Q: The target is a JAB domain-containing protein from Wolbachia: MCAGSWKESTKRRVKKRTNTDSQEKLIEYIRVSIGFSAKEAVQIIFLDTQFRFIGEEVYFGTINEVPLYEREVVEKALARKSASIILAHNHPGGSVKPSEGDKAMTMELASACQSVNIKLKDHIIITDKSYFSFKKNGLL

The starting design is a 77-residue minibinder: MVSRRLSRRLRRPLRRRLRGVSERLFERVVRLLERRYRRSRRDIDRFLRKVRAGLDFFEDQFEDEDDLEDFVRRFRQ

In silico complex, binder last:
């Protein structure tokens, strides 16, 4: 006669897909967005508490120019009620290894976001065939 | 001519690229293309690939079709 008890526990634990199951789809979304571009591009994806897409912005320019706008990124994320963001950029030269500038900018943005309870979920460097994830490599 | 004929000529390839999308969302994507994209076929193809990839990634995270329409609409920015 434990029929009533299982319904509650089962319901609470069945929340479902993991971010790892979705990573291939996220990478493909980023790749089609900027991974085939001959120009350098930076993409910022804004997400709510349930990882739903609430907006994005794409800029053309080097990733180092994004840190000049950290305040604007944080302001836009707050205005959209973001719980997290994903940063992505491409490099038309084909290497997905992060530069020291990429690492420094990523840390600064993560710190700025954290100060207002917004998580930088990942920074993805993308090309048409490869990617590098800061989170997967322990750099976030 | 171009707006109406282009819409009809685009429907079959669009339907194939957006397979599995509800008819309501498909029609809204077509309308956005007809109003917002007057660019090359390459730009249209890139837009459609991005819509498909985004629907694949974000579909489980949307509550209804209004969320999906907002997703597609934000590609203008």
């Amino acid at each position: 006669m434990c029929a009533g008890s299982w319904k509650e526990s089962t319901k609470r634990r069945v929340k479902k897909r993991t971010n790892t199951d979705s990573q291939e789809k996220l990478i493909e979304y980023i790749r089609v967005s900027i991974g085939f571009s001959a120009k350098e591009a930076v993409q910022i994806i804004f997400l709510d508490t349930q990882f739903r897409f609430i907006g994005e912005e794409v800029y053309f320019g080097t990733i180092n120019e994004v840190p000049l706008y950290e305040r604007e990124v944080v302001e836009k994320a707050l205005a959209r009620k973001s719980a997290s963001i994903i940063l992505a950029h491409n490099h038309p030269g084909g290497s997905v290894k992060p530069s020291e500038g990429d690492k420094a900018m990523t840390m600064e943005l993560a710190s700025a976001c954290q100060s207002v309870n917004i998580k930088l979920k990942d920074h993805i460097i993308i090309t048409d065939k490869s990617y590098f994830s800061f989170k997967k490599n322990g750099l976030l | 001519m171009v707006s109406r004929r282009l819409s009809r000529r685009l429907r079959r390839p669009l339907r194939r690229r957006l397979r599995g999308v509800s008819e309501r969302l498909f029609e809204r994507v077509v309308r956005l293309l007809e109003r917002r994209y007057r660019r090359s076929r390459r730009d249209i193809d890139r837009f459609l690939r991005k819509v498909r990839a985004g629907l694949d990634f974000f579909e489980d995270q949307f509550e209804d079709e209004d969320d999906l329409e907002d997703f597609v609409r934000r590609f203008r920015q």

How does it sit?

A: The structures and each mutation's effect are inferred from a computer model, not measured. On the binder's third helix, Lys50, Ala53, Phe57 and Phe58 lie along the target helix running through Ser22 to Ser33, while Gln61 meets target Arg52. On its fourth helix, Phe71 and Arg74 rest against target Phe53. This design is the first reference.

Q: Binder Lys50 touches target Tyr29, Val32 and Ser33 and pairs with Glu56. Binder Phe57 touches target Ser22, Lys25 and Leu26, and binder Gln77 has no stable partner. Would you expect Lys50Gln, Phe57Gln and Gln77Asn to destabilise the complex?

A: Yes, it is predicted to be less stable, so the reference stays. No reliable placement emerges, but losing a positive charge and a hydrophobic ring may be the cost.

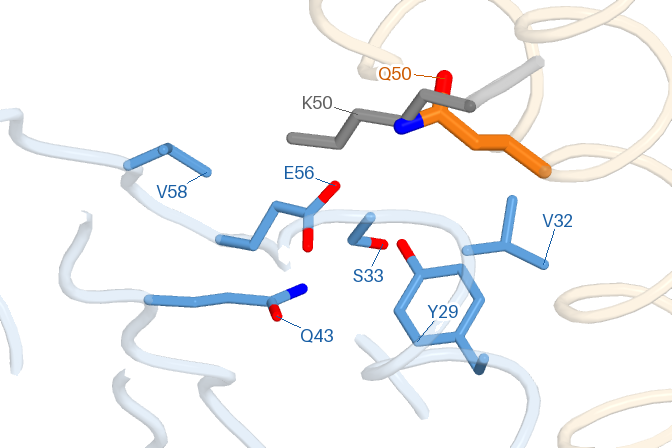
Lys50Gln near target Tyr29, Val32, Ser33 and Glu56, with the old side chain gray, the new orange and the target's residues blue. The close-ups each come from a single predicted structure, whose polar contacts are dashed; some don't hold up in repeat predictions, and the text doesn't count them.

Q: Binder Asp60 and Glu63 make no lasting contact. Tell me plainly whether Asp60His with Glu63Met helps or harms binding.

A: Neither, really, by prediction, and the reference is unchanged. The variant's position is too uncertain to interpret.

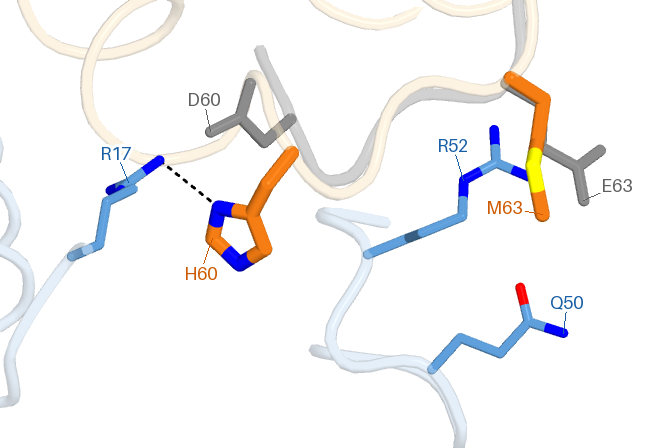
Asp60His and Glu63Met, with target Arg17, Gln50 and Arg52.

Q: Binder Arg74 lies against target Phe53 and Ile54, hydrogen-bonding to the latter's backbone. Should Arg74Leu, with Glu63Gly at that free loop position, be considered a gain-of-binding variant?

A: No, predicted binding is neutral, so neither mutation is kept. With no dependable pose, what the leucine touches is unknown.

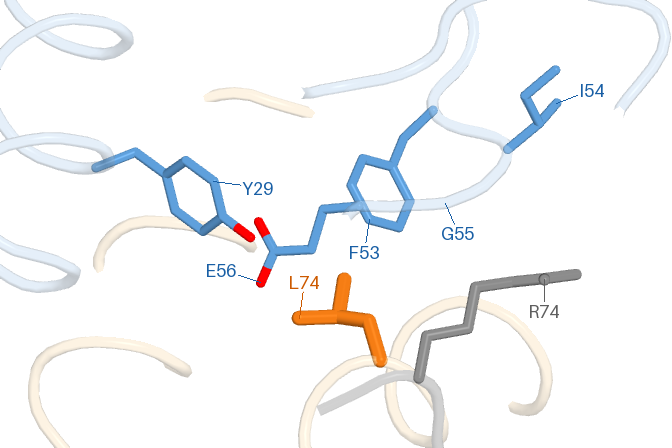
Arg74Leu, with target Phe53, Ile54 and Gly55.

Q: Binder Gly20 and Val21 have no regular partners, while Phe57 and Arg74 sit as described. Can the Gly20Leu, Val21Ile, Phe57Leu and Arg74Asn variant out-bind the reference?

A: Yes, it is predicted to, and becomes the reference. Binder Leu57 nestles against target Lys25, Leu26 and Tyr29, its backbone bonding to target Arg17, while binder Asn74 retains only target Phe53. Binder Phe58 gains target Leu47, and binder Glu59 pairs with target Arg17. Positions 20 and 21 stay unengaged. The smaller Leu57 may seat the helix better, though no mutation is isolated.

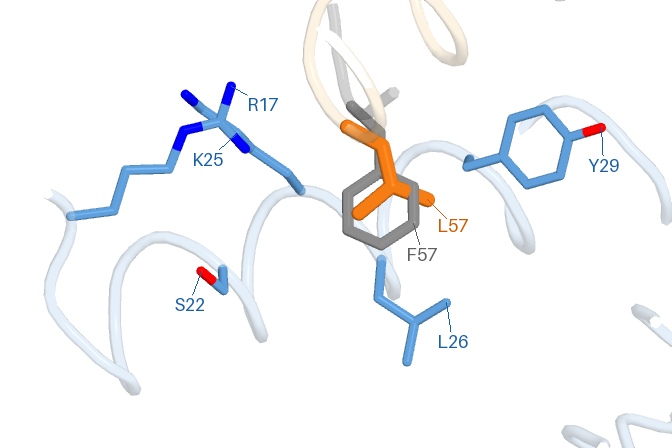
Phe57Leu, with target Arg17, Lys25, Leu26 and Tyr29.

Q: Binder Gln61 touches target Arg52 and Phe53, bonding to the latter's backbone, and binder Arg76 grazes target Glu56 to Val58. Would you expect Gln61Asp with Arg76Lys to destabilise the complex?

A: Yes, lower stability is predicted, and both are dropped. Asp61 keeps only target Arg52, and Lys76 has no lasting contact. Aspartate is shorter and lacks glutamine's hydrogen-bond donor, which may matter here.

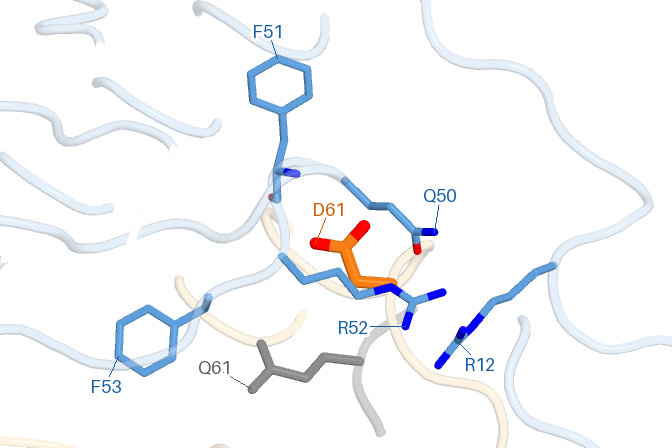
Gln61Asp, with target Phe51, Arg52 and Phe53.

Q: Neither Phe26 nor Arg42 of the binder holds the target. Does Phe26Leu with Arg42Tyr help or harm?

A: It helps predicted binding, and both carry forward. Leu26 stays unengaged, but Tyr42 leans on target Ser33 and bonds to its backbone. The binder shifts: its Leu18 meets target Trp6, its Arg49 pairs with target Glu28 and its Lys50 bonds to target Ser33, although its Glu59 salt bridge goes. A better fit around Ser33 may contribute.

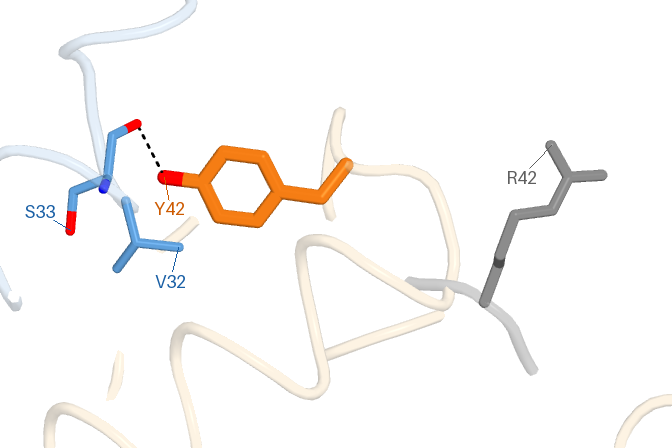
Arg42Tyr, with target Val32 and Ser33 and the old binder laid onto the new pose.

Q: On helix three, binder Arg52 has no stable partner and Glu59 only brushes target Thr10. Should Arg52Lys with Glu59Ser count as a gain-of-binding variant?

A: Yes, it gains predicted binding and becomes the reference. Lys52 and Ser59 behave like their predecessors, and binder Gln61 even loses its bond to target Phe53. The contacts don't explain this gain.

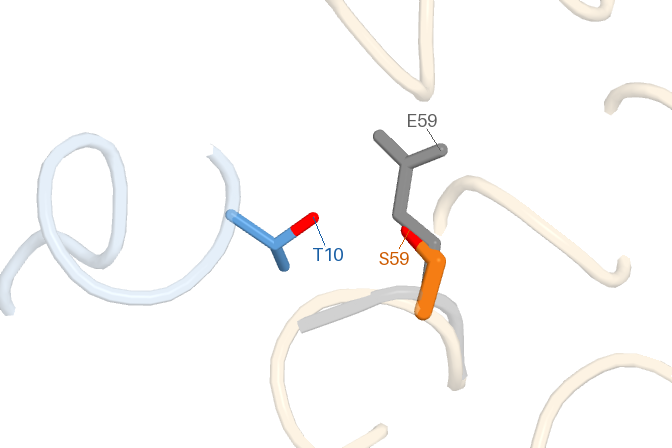
Glu59Ser, with target Thr10.

Q: Binder Asp60 skims target Val14 and Arg17, binder Glu65 rests on target Trp6, and binder Phe75 on target Tyr29. Can the Asp60Ile, Glu65Asn and Phe75His variant out-bind the reference?

A: No, it is predicted to fall far short and is discarded. It cannot be placed reliably; disturbed packing against those target aromatics is a plausible cause.

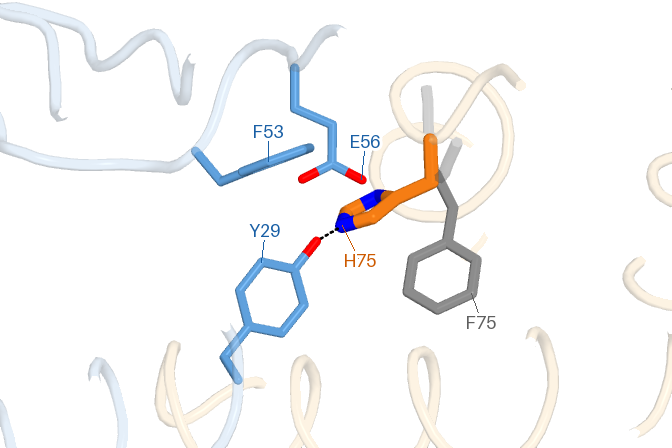
Phe75His, with target Tyr29, Phe53 and Glu56.

Q: Binder Arg17 grazes target Arg13. Binder Lys50 holds target Tyr29, Val32, Ser33 and Glu56, while binder Arg76 bonds to target Glu56 and pairs with Glu57. Would you expect Arg17Glu, Lys50Arg and Arg76Gly to destabilise the complex?

A: No, it is predicted to be stabilised, making this the reference. In a shifted pose, binder Glu17 pairs with target Arg12, binder Arg50 keeps the lysine's partners except Tyr29, and binder Gly76 keeps its backbone bond to target Glu56. Binder Gln61 bonds to the backbone of target Phe51 and Phe53, and binder Phe62's backbone to target Trp6. An acid probably suits the basic loop around Arg12, but the credit belongs to the set.

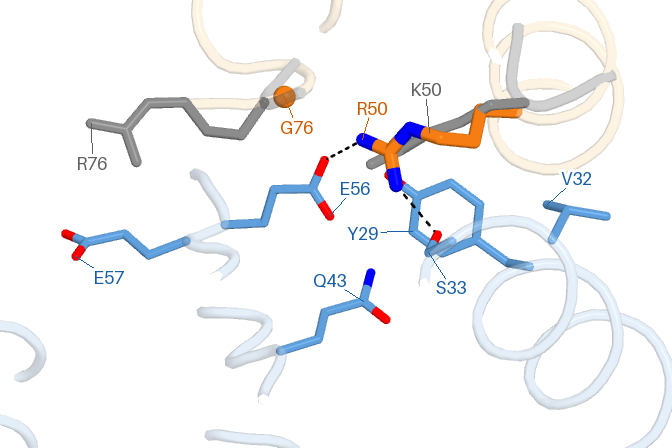
Lys50Arg and Arg76Gly, with target Val32, Ser33, Glu56 and Glu57.

Q: Binder Arg16, in helix one, has no regular partner, and terminal Gln77 brushes target Val58. Tell me plainly whether Arg16Pro with Gln77Glu helps or harms.

A: It harms predicted binding greatly, so the reference stands. Glu77 settles against target Val58 and Phe60, but the binder moves, its Arg41 losing target Phe60 and its Tyr42 losing target Ser33. Pro16 stays off the target and may distort its own helix.

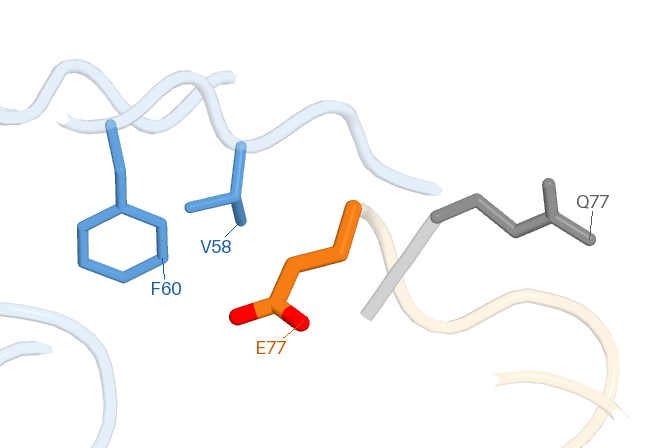
Gln77Glu, with target Val58 and Phe60 and the old binder laid onto the new pose.

Q: Binder Arg19 skims target Lys11, and binder Leu55's backbone bonds to target Arg12. Is Arg19Glu with Leu55Ile a gain-of-binding variant?

A: No, it loses predicted binding and is set aside. Glu19 only grazes target Arg12 and Ile55 loses contact. Binder Asp56 gains a backbone bond to target Lys25, while binder Phe62 loses its own to target Trp6. Isoleucine, branching close to the backbone, may suit this helix less well.

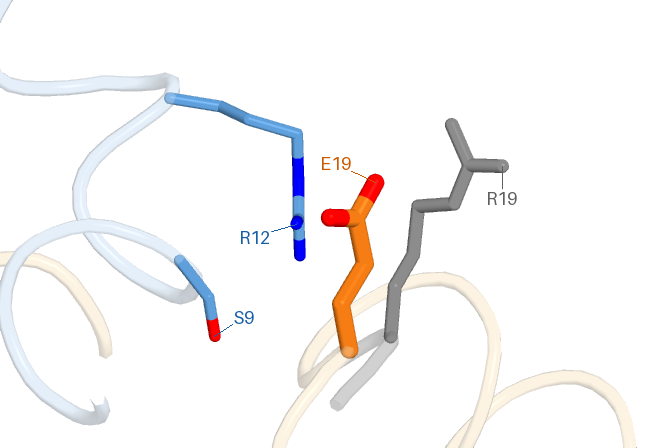
Arg19Glu, with target Ser9 and Arg12 and the old binder laid onto the new pose.

Q: Binder Arg50 holds target Val32, Ser33 and Glu56, and binder Gln61 holds target Phe51 to Phe53. Can Arg50Thr with Gln61Trp out-bind the reference?

A: No, predicted binding falls far short, and neither is kept. The pose shifts, leaving Thr50 scarcely reaching the target helix. Trp61 lies against target Arg17 and Arg52 without glutamine's bonds to the backbone. Added bulk apparently cannot replace the lost salt bridge and hydrogen bonds.

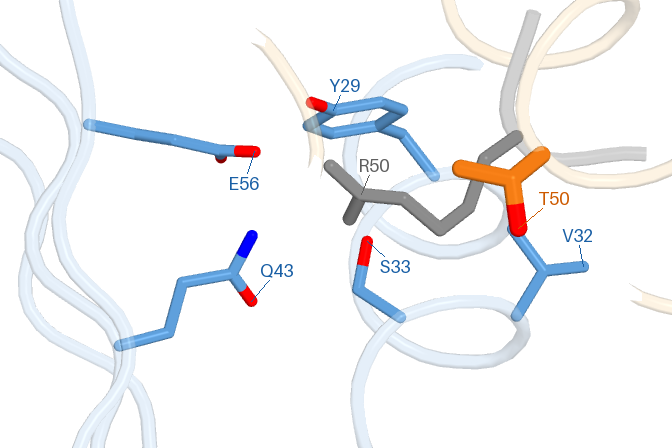
Arg50Thr, with target Tyr29, Val32, Ser33 and Glu56.

Q: Binder Leu25 brushes target Trp6, binder Arg46 touches target Val32 and Phe36, and binder Leu57 touches target Lys25, Leu26 and Tyr29. Would you expect Leu25Glu, Arg46Trp and Leu57Lys to destabilise the complex?

A: No, predicted stability stays about the same, and the reference remains. The binder shifts and its Glu25 is unengaged. Trp46 bonds to the backbone of target Val32 and Ser33. Lys57 still touches target Lys25 and Leu26, pairs with Asp21 and bonds to Ser22's backbone. These gains may offset contacts lost at target Trp6 and Arg52.

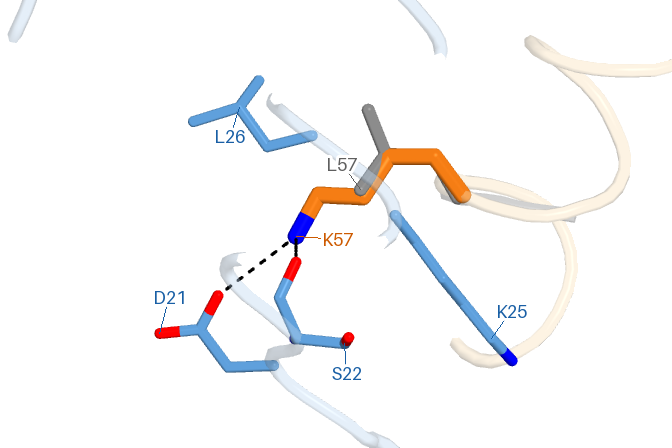
Leu57Lys, with target Asp21, Ser22, Lys25 and Leu26 and the old binder laid onto the new pose.

Q: Binder Arg41, Arg49 and Phe71 rest on target Phe60, Val32 and Phe53 respectively, and binder Gln77 grazes target Val58. Do Arg41Glu, Arg49His, Phe71Arg and Gln77Asn together help or harm?

A: They harm predicted binding severely and are dropped. No trustworthy pose emerges. Trading a ring for a charge beside target Phe53 is one suspect among several.

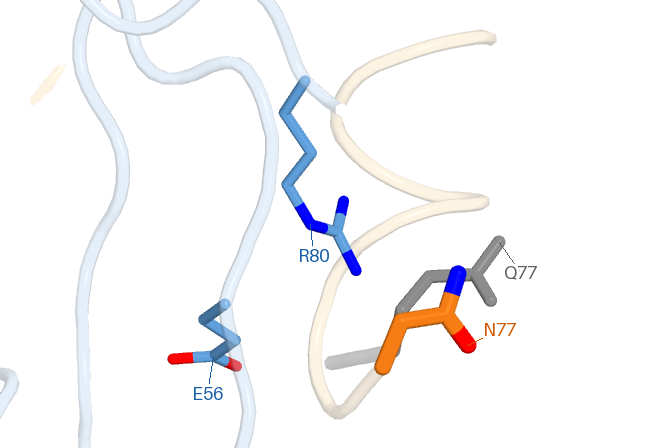
Gln77Asn, with target Glu56 and Arg80.

Q: Binder Leu18 skims target Thr10 and Arg12, and binder Leu57 sits against target Lys25, Leu26 and Tyr29. Should Leu18His with Leu57Asp be considered a gain-of-binding variant?

A: No, a large loss is predicted, so the reference holds. Placement is uncertain, but aspartate lacks the hydrocarbon length that leucine and lysine can offer this patch. His18 may also contribute.

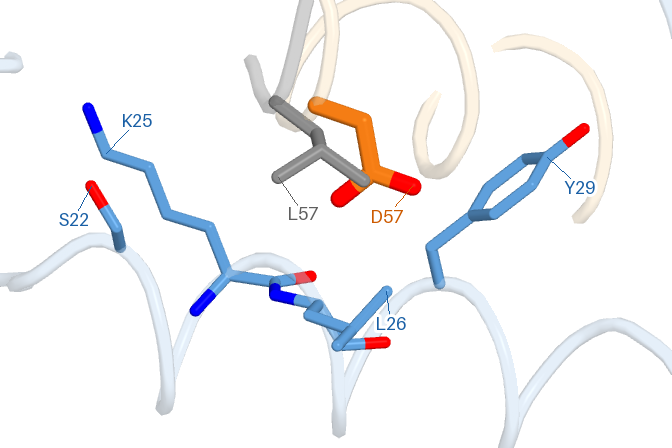
Leu57Asp, with target Lys25, Leu26 and Tyr29 and the variant laid onto the earlier design's pose.

Q: Binder Asp56 pairs with target Arg12 and touches Lys25, while binder Asp64 brushes target Met1 and Trp6. Can Asp56Gln with Asp64Ile out-bind the reference?

A: No, it ties in prediction and is not adopted. Gln56 merely grazes target Lys25, and Ile64 is unengaged. As the pose shifts, binder Asn74 bonds to target Arg80, perhaps compensating for the lost salt bridge.

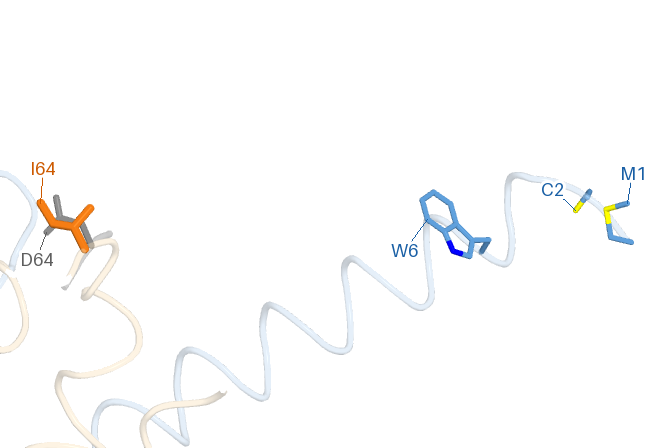
Asp64Ile, with target Met1, Cys2 and Trp6.

Q: Binder Glu17 pairs with target Arg12, binder Phe58 lies against target Tyr29 and Phe53, and binder Gln77 skims target Val58. Would you expect Glu17Asp, Phe58His and Gln77Met to destabilise the complex?

A: Yes, it is predicted to be much less stable, and none is kept. The pose is unreliable, but the more polar histidine may suit that aromatic patch poorly, and the shorter acid may miss Arg12.

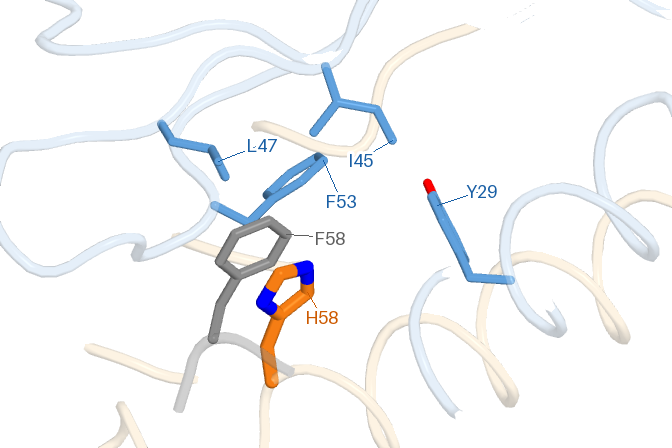
Phe58His, with target Tyr29, Ile45, Leu47 and Phe53.

Q: Which design is best overall?

A: The current reference, carrying Arg17Glu, Gly20Leu, Val21Ile, Phe26Leu, Arg42Tyr, Lys50Arg, Arg52Lys, Phe57Leu, Glu59Ser, Arg74Asn and Arg76Gly. Its interface is confidently modelled, and it is predicted to bind far better than the start.

Its sequence is: MVSRRLSRRLRRPLRRELRLISERLLERVVRLLERRYRRSRYDIDRFLRRVKAGLDLFSDQFEDEDDLEDFVRNFGQ

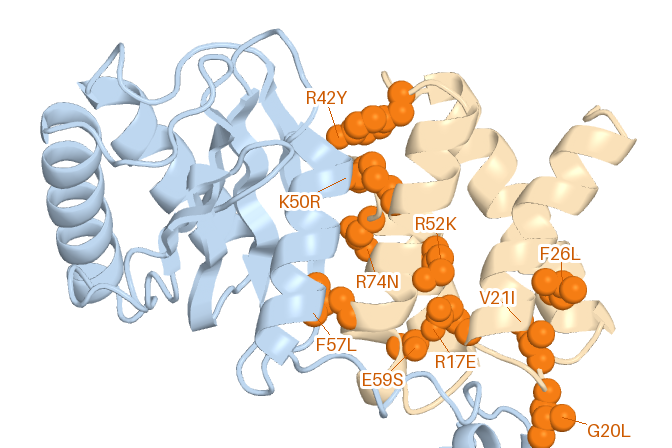
The whole final complex, target pale blue and binder pale orange, with side chains that differ from the start as orange spheres.

Q: What does this target want from a binder?

A: Mutations always come in groups here, so single-position lessons are inferences. The predictions favor a hydrophobic centre, with binder Leu57, Phe58, Phe71 and Phe75 covering target Leu26, Tyr29 and Phe53. Around it, they favor a long positive side chain at binder position 50 for target Glu56, glutamine at 61 for the backbone around target Arg52, tyrosine at 42 for target Ser33, and glutamate at 17 for target Arg12.

They argue against shortening binder position 50, putting aspartate or tryptophan at 61, or making those phenylalanines polar. At 57, lysine appears tolerable, whereas glutamine and aspartate occur only in losing variants. Residues that may strain the binder's helices, such as proline at 16 or isoleucine at 55, also look best avoided.